A binder for this site has to cover greasy side chains while living next to charged ones. The target, a Fis family transcriptional regulator from Cupriavidus, offers a mostly helical surface where valines, leucines, methionines and a phenylalanine lie among lysines and acidic residues. Hiding the hydrophobic groups from water is favorable, but burying a polar neighbor without a partner has a cost.

The target sequence: MARSKRPRKQYRPKHINPGAIVDAFAARLPMAVDKQQDVSLVAHQSLTALTQGKGSDFDVGCLAVAMNLSMLLSEIGVGREYLSIAIAGQEAVMRCKARAERTGKWGLDGPGIAAIEQAIDLHDQQLEIATQAQMSAVLREMNRRKANPEHVFRVEKENA

The starting design, a 64-residue minibinder: MKSFAEKMFDKYGDNLIDLILEAAKLQREAKKNGSKELEKKFSELVDYAAKSGIELLENIYKKR

This is the structural model for those sequences.
Amino acid sequence: MARSKRPRKQYRPKHINPGAIVDAFAARLPMAVDKQQDVSLVAHQSLTALTQGKGSDFDVGCLAVAMNLSMLLSEIGVGREYLSIAIAGQEAVMRCKARAERTGKWGLDGPGIAAIEQAIDLHDQQLEIATQAQMSAVLREMNRRKANPEHVFRVEKENA
Amino acid sequence: MKSFAEKMFDKYGDNLIDLILEAAKLQREAKKNGSKELEKKFSELVDYAAKSGIELLENIYKKR
């Protein structure tokens, strides 16, 4: 009887700032607005291409970078409450890759389109808030994980 | 001799975002001008950048 409706809390906040004023003494600026727009446009165009069945491995790679960026930004406190949205985007990209390896077709399923749409919306909002220092830290972390695959298999006690 | 993609990686190496933006720019210019030379450079950069992005995704996601 009490199961006729299943409304979950909304996961599309427009302006969430759970860690407001993380850097108390730093007035660091976000990236230039035109660069923010260029990064956002690439992600949106890649999603559109994949949705229309015109996508390629480049489009999947662009989305992969955007989803990784969003996830890492969330981890360091830029949108931390929405980490699960970034992870769902990563999972959708991984499903797209697995399907292409099996079928030769680069395409997204319906749940994948929805997940990536939400993750790109998060990503765009993170670009507006993240300082240049935070962006540099995330890009440096991306490079560290790419260059050191053995760190993935070793259980290190120390945090880097 | 280094390929075009390797030269761009040397130039932008620790900034995958800049590499992707450059690739998108090349794609747009090649399409606009119908240049086979630019299309070849785009293809080289795409192979490198797409592989790097997807490989990185698997490493980051599996770390949980």

Every structure here, and every verdict on binding, comes from a computed prediction of the interface rather than a measurement. The binder meets the target mainly through its second and third helices. Each mutant is made from the best design so far, called the baseline, and its changes are kept only if it improves on that design.

The first mutant is Val46Tyr, at a binder position in helix 3 that rests against target Phe58. The prediction is about the same, so valine stays. Tyrosine keeps the Phe58 contact and adds a hydrogen bond to target Asp57, but that bond may only replace ones both groups could make with water.

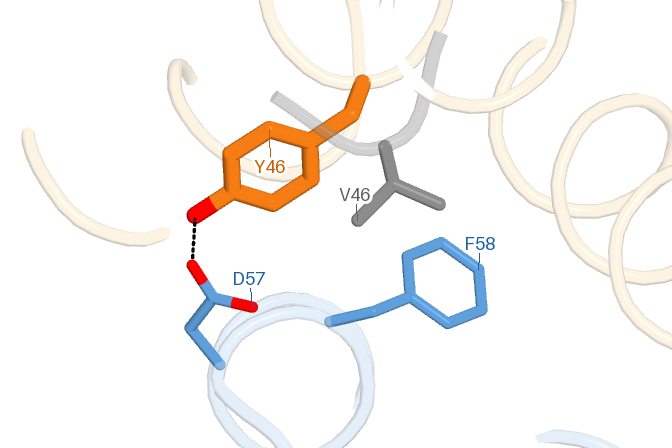
Val46Tyr, with the old side chain in gray, the new one in orange, and target Asp57 and Phe58 in blue. Only one of the repeated predictions is pictured each time, with dashes for its possible hydrogen bonds; the text goes by what most predictions agree on, which may be fewer bonds.

In helix 2, Asp18Phe exchanges a salt bridge to target Lys35 for an aromatic ring. The mutant underperforms in silico, and the model cannot place it on the target with confidence. A likely reason is that the lysine loses its negative partner.

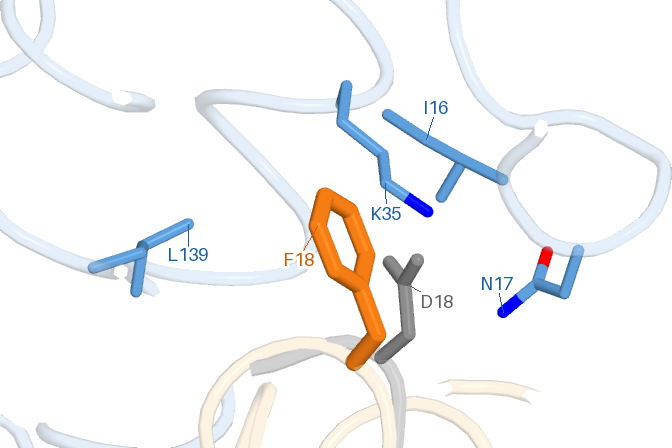
Asp18Phe with target Ile16, Asn17, Lys35 and Leu139.

Gly13Thr + Arg64Lys alters two binder loop residues that only graze the target, at Asn143 and Glu75 respectively. The result is a predicted loss, with no reliable bound structure. Such faint contacts do not explain it. The loop might need glycine's backbone freedom, but neither change is tested alone.

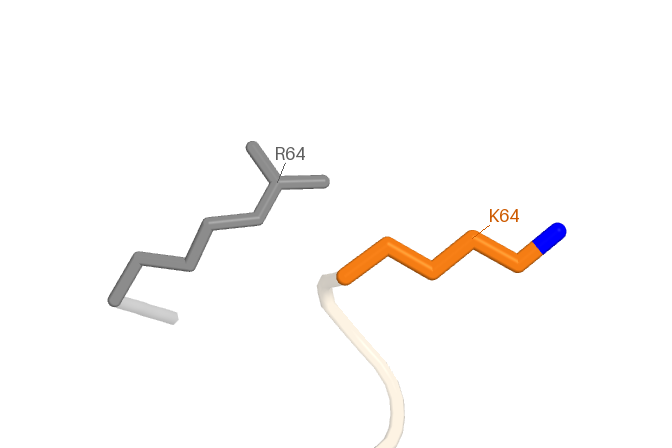
Arg64Lys, with the mutant laid onto the baseline's pose and no target residue near enough to draw.

Leu21Ser shortens a helix 2 side chain that lies against target Lys35, Asp38 and Val39. This is expected to hurt, and the binder's placement becomes uncertain. Serine is probably too small and polar to cover the valine and the carbon stems of its charged neighbors.

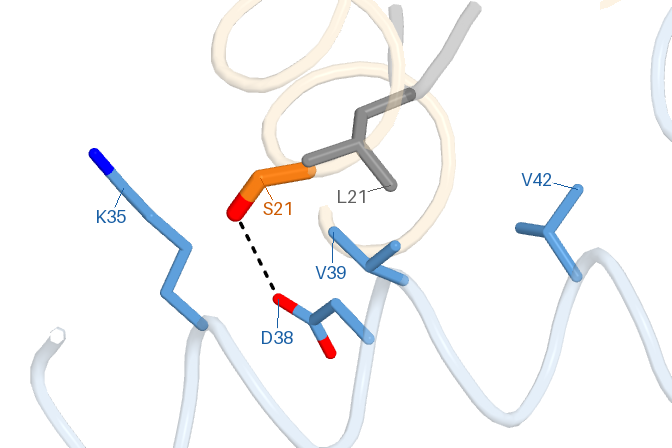
Leu21Ser beside target Lys35, Asp38, Val39 and Val42.

Ile17Gln + Leu56Ser makes two hydrophobic positions polar. Binder Ile17, in helix 2, touches target Leu69 and Leu139, while Leu56, in helix 3, touches target Met142, Arg145 and Lys146. The pair comes out ahead in the prediction and becomes the baseline. Glutamine keeps isoleucine's partners and also reaches target Val39. Serine retains only Met142, which binder Ile60 now touches too. Longer reach at 17 or less crowding at 56 could be responsible, and the two cannot be separated.

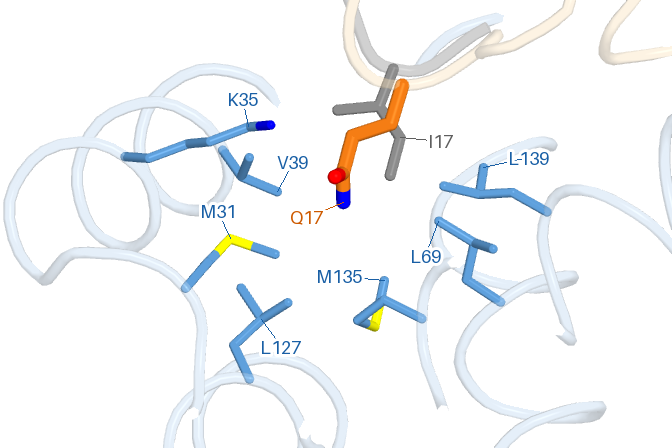
Ile17Gln among target residues including Lys35, Val39, Leu69 and Leu139.

Gln17Ser + Ala23Asn trims that new glutamine, with its contacts to target Val39, Leu69 and Leu139, and enlarges a helix 2 alanine that sits against target Phe58. The predicted loss is large, and no trustworthy complex emerges. Serine may fall short of its hydrophobic neighbors, asparagine may fit poorly beside the ring, or both.

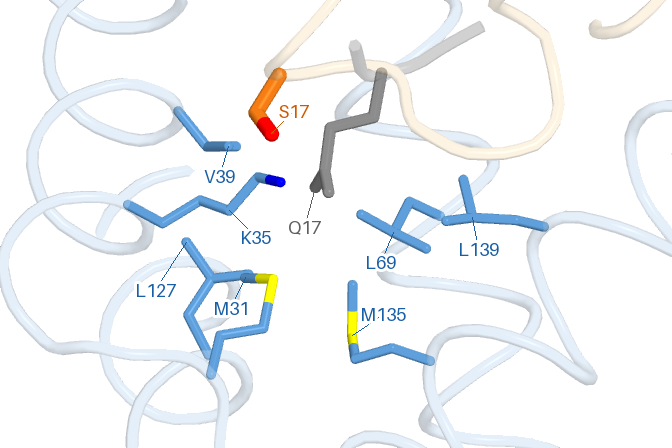
Gln17Ser with nearby target residues, including Val39, Leu69, Met135 and Leu139.

Leu21Tyr + Ile54Lys changes both contact helices. Binder Leu21 covers target Lys35, Asp38 and Val39, and Ile54 leans on target Val60 and Lys97. This mutant comes out behind in the prediction. Lysine keeps isoleucine's contacts and forms a salt bridge with target Asp57, which also ceases to sit close to the like-charged binder Asp47. Tyrosine, however, loses Val39. Uncovering that valine may outweigh the better electrostatics, a reading consistent with Leu21Ser, although lysine could carry its own cost.

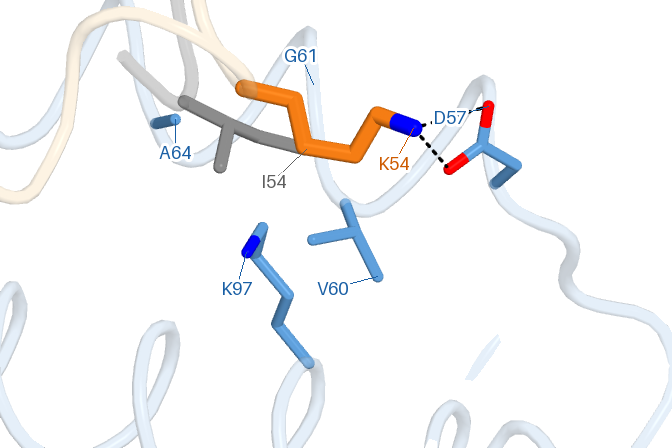
Ile54Lys with target Asp57, Val60, Gly61, Ala64 and Lys97.

Within helix 3, Asp47Arg + Leu57Phe reverses a negative charge near target Asp57 and replaces a leucine nestled among target Ala64, Asn68, Gln90, Val93 and Met94. Together they underperform in silico. Arginine only brushes the aspartate, phenylalanine keeps all of leucine's partners, and binder Ser56 gains a contact with target Lys146. The charge reversal yields no salt bridge, but the contacts leave the loss unexplained.

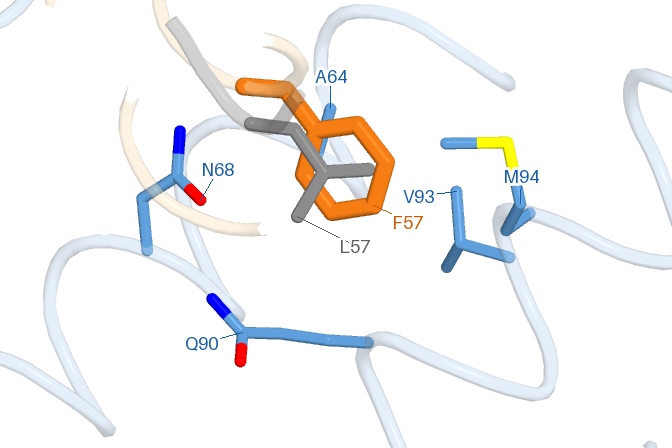
Leu57Phe surrounded by target Ala64, Asn68, Gln90, Val93 and Met94.

Leu57Trp puts a still larger ring into the same pocket, this time as a single change. Predicted binding holds about level, and leucine remains. Tryptophan makes a hydrogen bond to the backbone of target Gln90 but gives up target Ala64 and Val93, while binder Tyr61 loses touch with target Met94. The new bond plausibly offsets the lost packing. Size alone is therefore a poor explanation for the previous result.

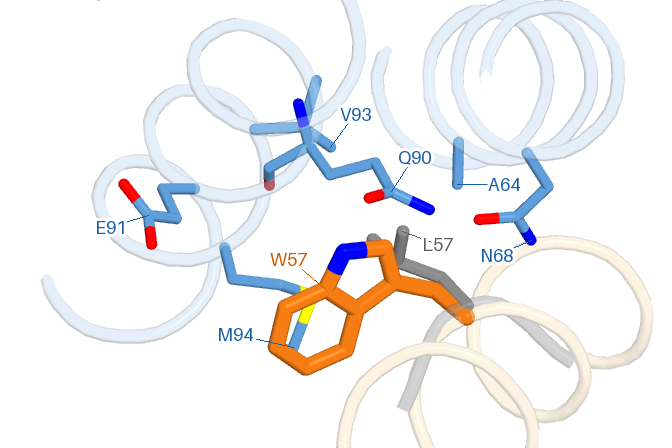
Leu57Trp with target Ala64, Asn68, Gln90, Glu91, Val93 and Met94.

Ala23Leu offers a larger hydrophobic group where the helix 2 alanine meets target Phe58. The change is expected to hurt. Leucine finds no lasting contact with the target, though binder Ser56 picks up target Lys146. As the mutant carrying Ala23Asn also suggests, this spot may suit a methyl group better than anything longer.

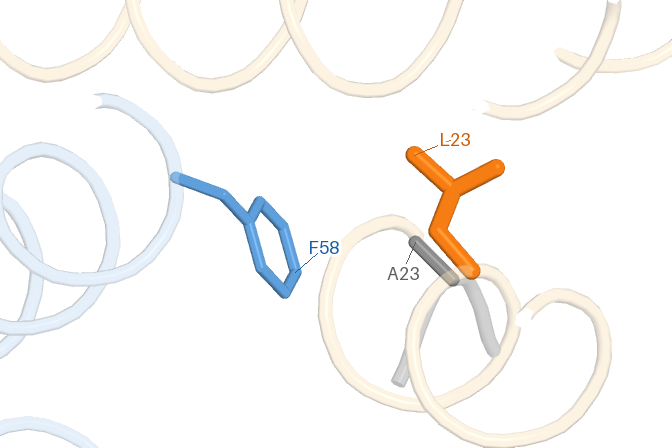
Ala23Leu next to target Phe58.

Near the end of helix 3, Ile60Phe replaces a residue touching target Asn68, Met71, Met142 and Arg145. The prediction is a tie, so isoleucine is kept. The ring holds those partners and adds target Leu72, and binder Ser56 and Glu58 gain some packing. However, binder Tyr61 loses its hydrogen bond to target Glu91, which may cancel the benefit.

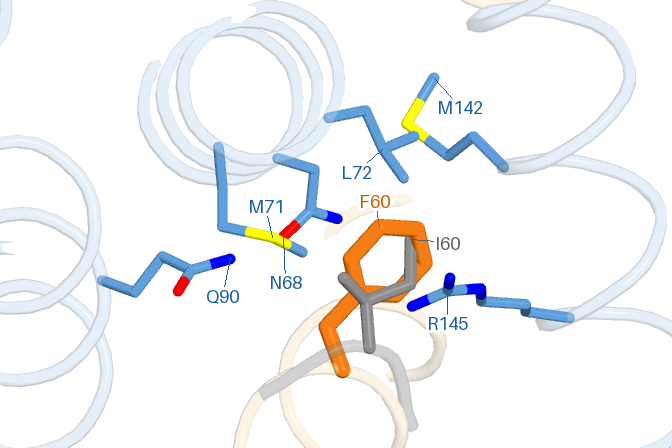
Ile60Phe among target Asn68, Met71, Leu72, Gln90, Met142 and Arg145.

Gly53Arg adds a long, charged side chain where helix 3 skims over target Gly61, Ala64, Val65 and Asn68. It comes out far behind in the prediction, with no dependable binding arrangement. Glycine's light contact probably marks a place where the two helices pass so closely that arginine has no room.

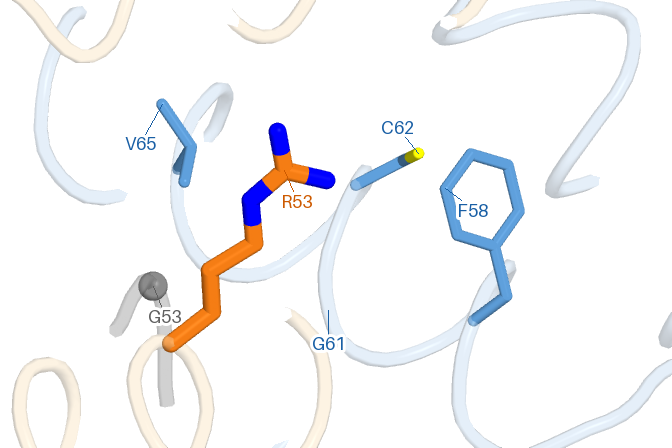
Gly53Arg with target Phe58, Gly61, Cys62 and Val65.

Asn15Val + Glu58Phe makes two polar binder residues hydrophobic. In this baseline, the loop asparagine is just within reach of target Leu139, and the helix 3 glutamate makes glancing contact with target Lys97 and Arg154. The mutant underperforms badly in silico and cannot be positioned reliably. Those marginal contacts say little about why. Asparagine may help start helix 2, or the glutamate's charge may matter near two basic residues.

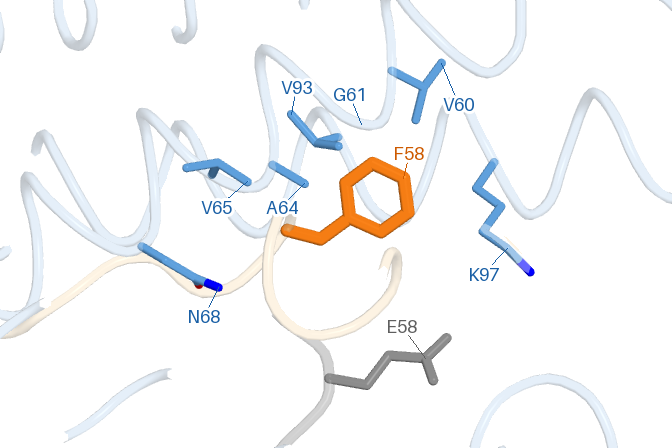
Glu58Phe, with the mutant laid onto the baseline's pose, and target residues including Val60, Asn68, Val93 and Lys97.

Ile20Phe introduces a ring at a helix 2 position that contacts target Cys62 and Val65. It brings a predicted gain and joins the baseline. Phenylalanine keeps both partners and extends to target Phe58 and Gly61. Because glycine has no side chain, it likely leaves a shallow hollow in the target helix that a flat ring can cover.

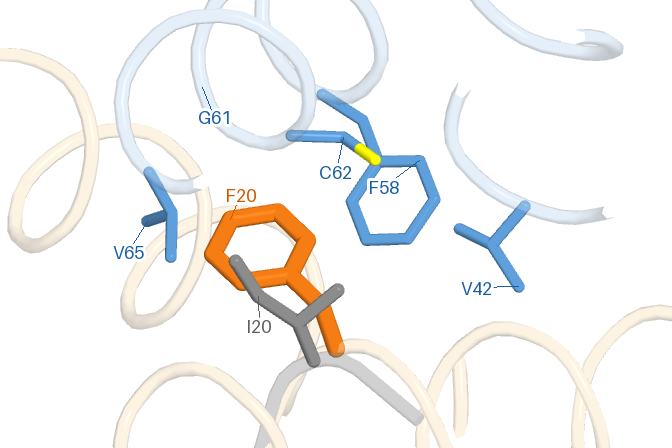
Ile20Phe with target Val42, Phe58, Gly61, Cys62 and Val65.

Val46Ala revisits the helix 3 valine that rests on target Phe58. The mutant outperforms the baseline in silico and replaces it. Alanine still touches Phe58, and the only new interaction puts binder Glu58 near the like-charged target Glu101, so the contacts do not account for the gain. Alanine favors a helix more than either valine or tyrosine does, and it may steady helix 3 while preserving the contact.

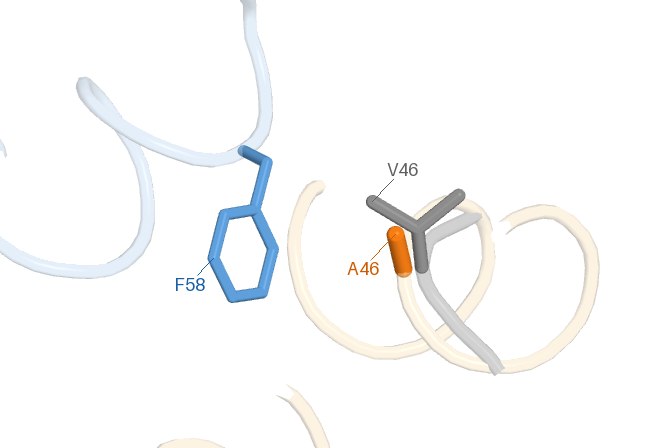
Val46Ala beside target Phe58.

Ser52Leu changes a helix 3 residue that has no consistent partner on the target. The prediction hardly moves, and serine stays. Leucine reaches target Val152, while binder Asp14 loses its hydrogen bond to target Asn143, perhaps an even trade.

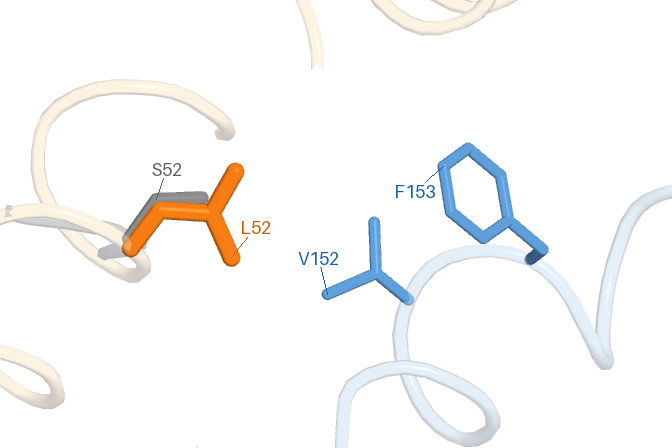
Ser52Leu with target Val152 and Phe153.

Glu58Asp + Asn59Asp alters two neighbors in helix 3. Binder Glu58 now touches target Met94 and forms a salt bridge with target Lys97, close to Glu101. Binder Asn59 lies against target Lys146 and Ala147, with a hydrogen bond to the latter's backbone. The pair is expected neither to help nor to hurt, and is not kept. The shorter acid at 58 preserves the salt bridge and avoids Glu101, but loses Met94. The acid at 59 touches target Arg145 and Lys146 without the backbone bond, and the bond from binder Asp14 to target Asn143 also goes. Less repulsion may balance the lost bonds.

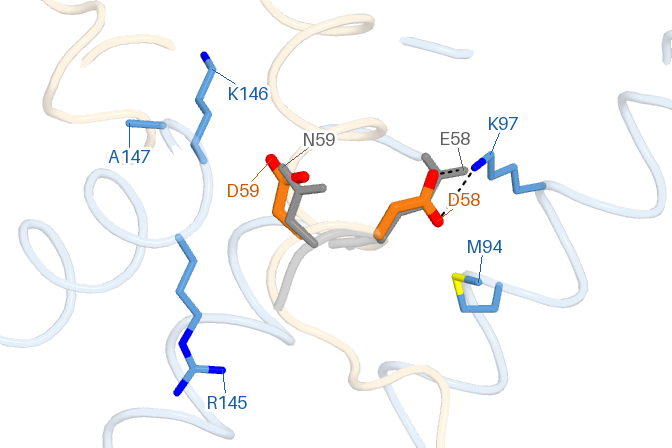
Glu58Asp + Asn59Asp with target Met94, Lys97, Arg145, Lys146 and Ala147.

Asp14Gly + Glu55Phe replaces the binder loop residue that hydrogen-bonds to target Asn143, along with a helix 3 glutamate that makes no persistent target contact. The mutant draws level in silico, leaving the baseline as it is. Glycine bonds to Asn143 through its backbone, and both the new ring and binder Ser56 touch target Lys146. Meanwhile, binder Phe42 and Ala49 lose contact with target Phe58, so packing seems to be relocated more than improved.

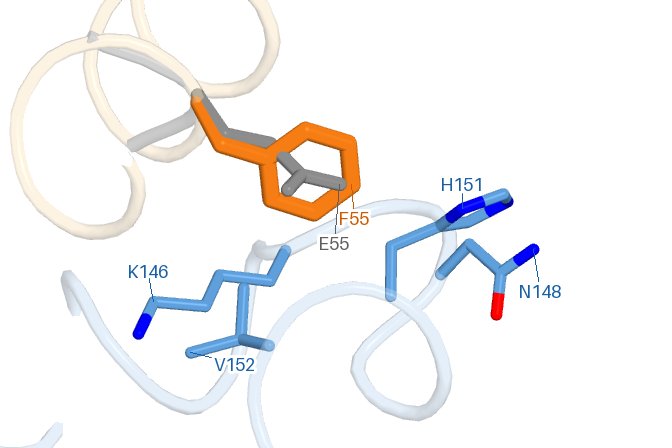
Glu55Phe with target Lys146, Asn148, His151 and Val152.

The best design overall carries Ile17Gln + Ile20Phe + Val46Ala + Leu56Ser. It comes out far ahead of the start in the prediction, and its interface is modelled with confidence.

Its sequence: MKSFAEKMFDKYGDNLQDLFLEAAKLQREAKKNGSKELEKKFSELADYAAKSGIESLENIYKKR

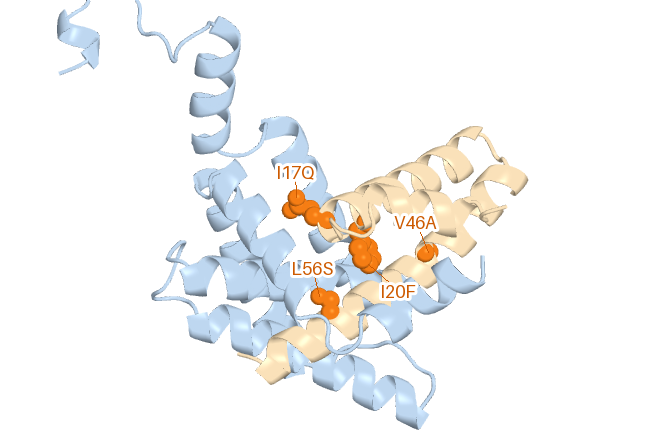
The whole final complex, with the target in pale blue, the binder in pale orange, and side chains that differ from the start as orange spheres.

What the predictions favor at this site is a close fit around target Phe58, Gly61 and Val65. That means an aromatic ring at binder position 20, small alanines at 23 and 46, and glycine at 53, where the helices appear to pass closely. Helix 2 also does best with Leu21 covering target Val39 and Asp18 paired with target Lys35.

Along helix 3, binder Ile54, Leu57 and Ile60 supply hydrophobic packing, with tryptophan tolerated at 57 and phenylalanine at 60. Binder Gln17 and Ser56 are favored as a pair: in the final model, the glutamine lies along target Val39 and Leu69, and the serine hydrogen-bonds to target Asn68. The predictions also support keeping an acid at binder position 58, opposite target Lys97.

They argue against removing the charge at 18, shrinking 21 to a small polar residue, enlarging 23 or putting a bulky side chain at 53. Making 15 and 58 hydrophobic together is strongly disfavored as well. Extra contacts at the rim, from binder positions 52 or 55, come with no predicted gain, so the models favor fitting the central hydrophobic patch and keeping partners for the charges around it over simply enlarging the interface.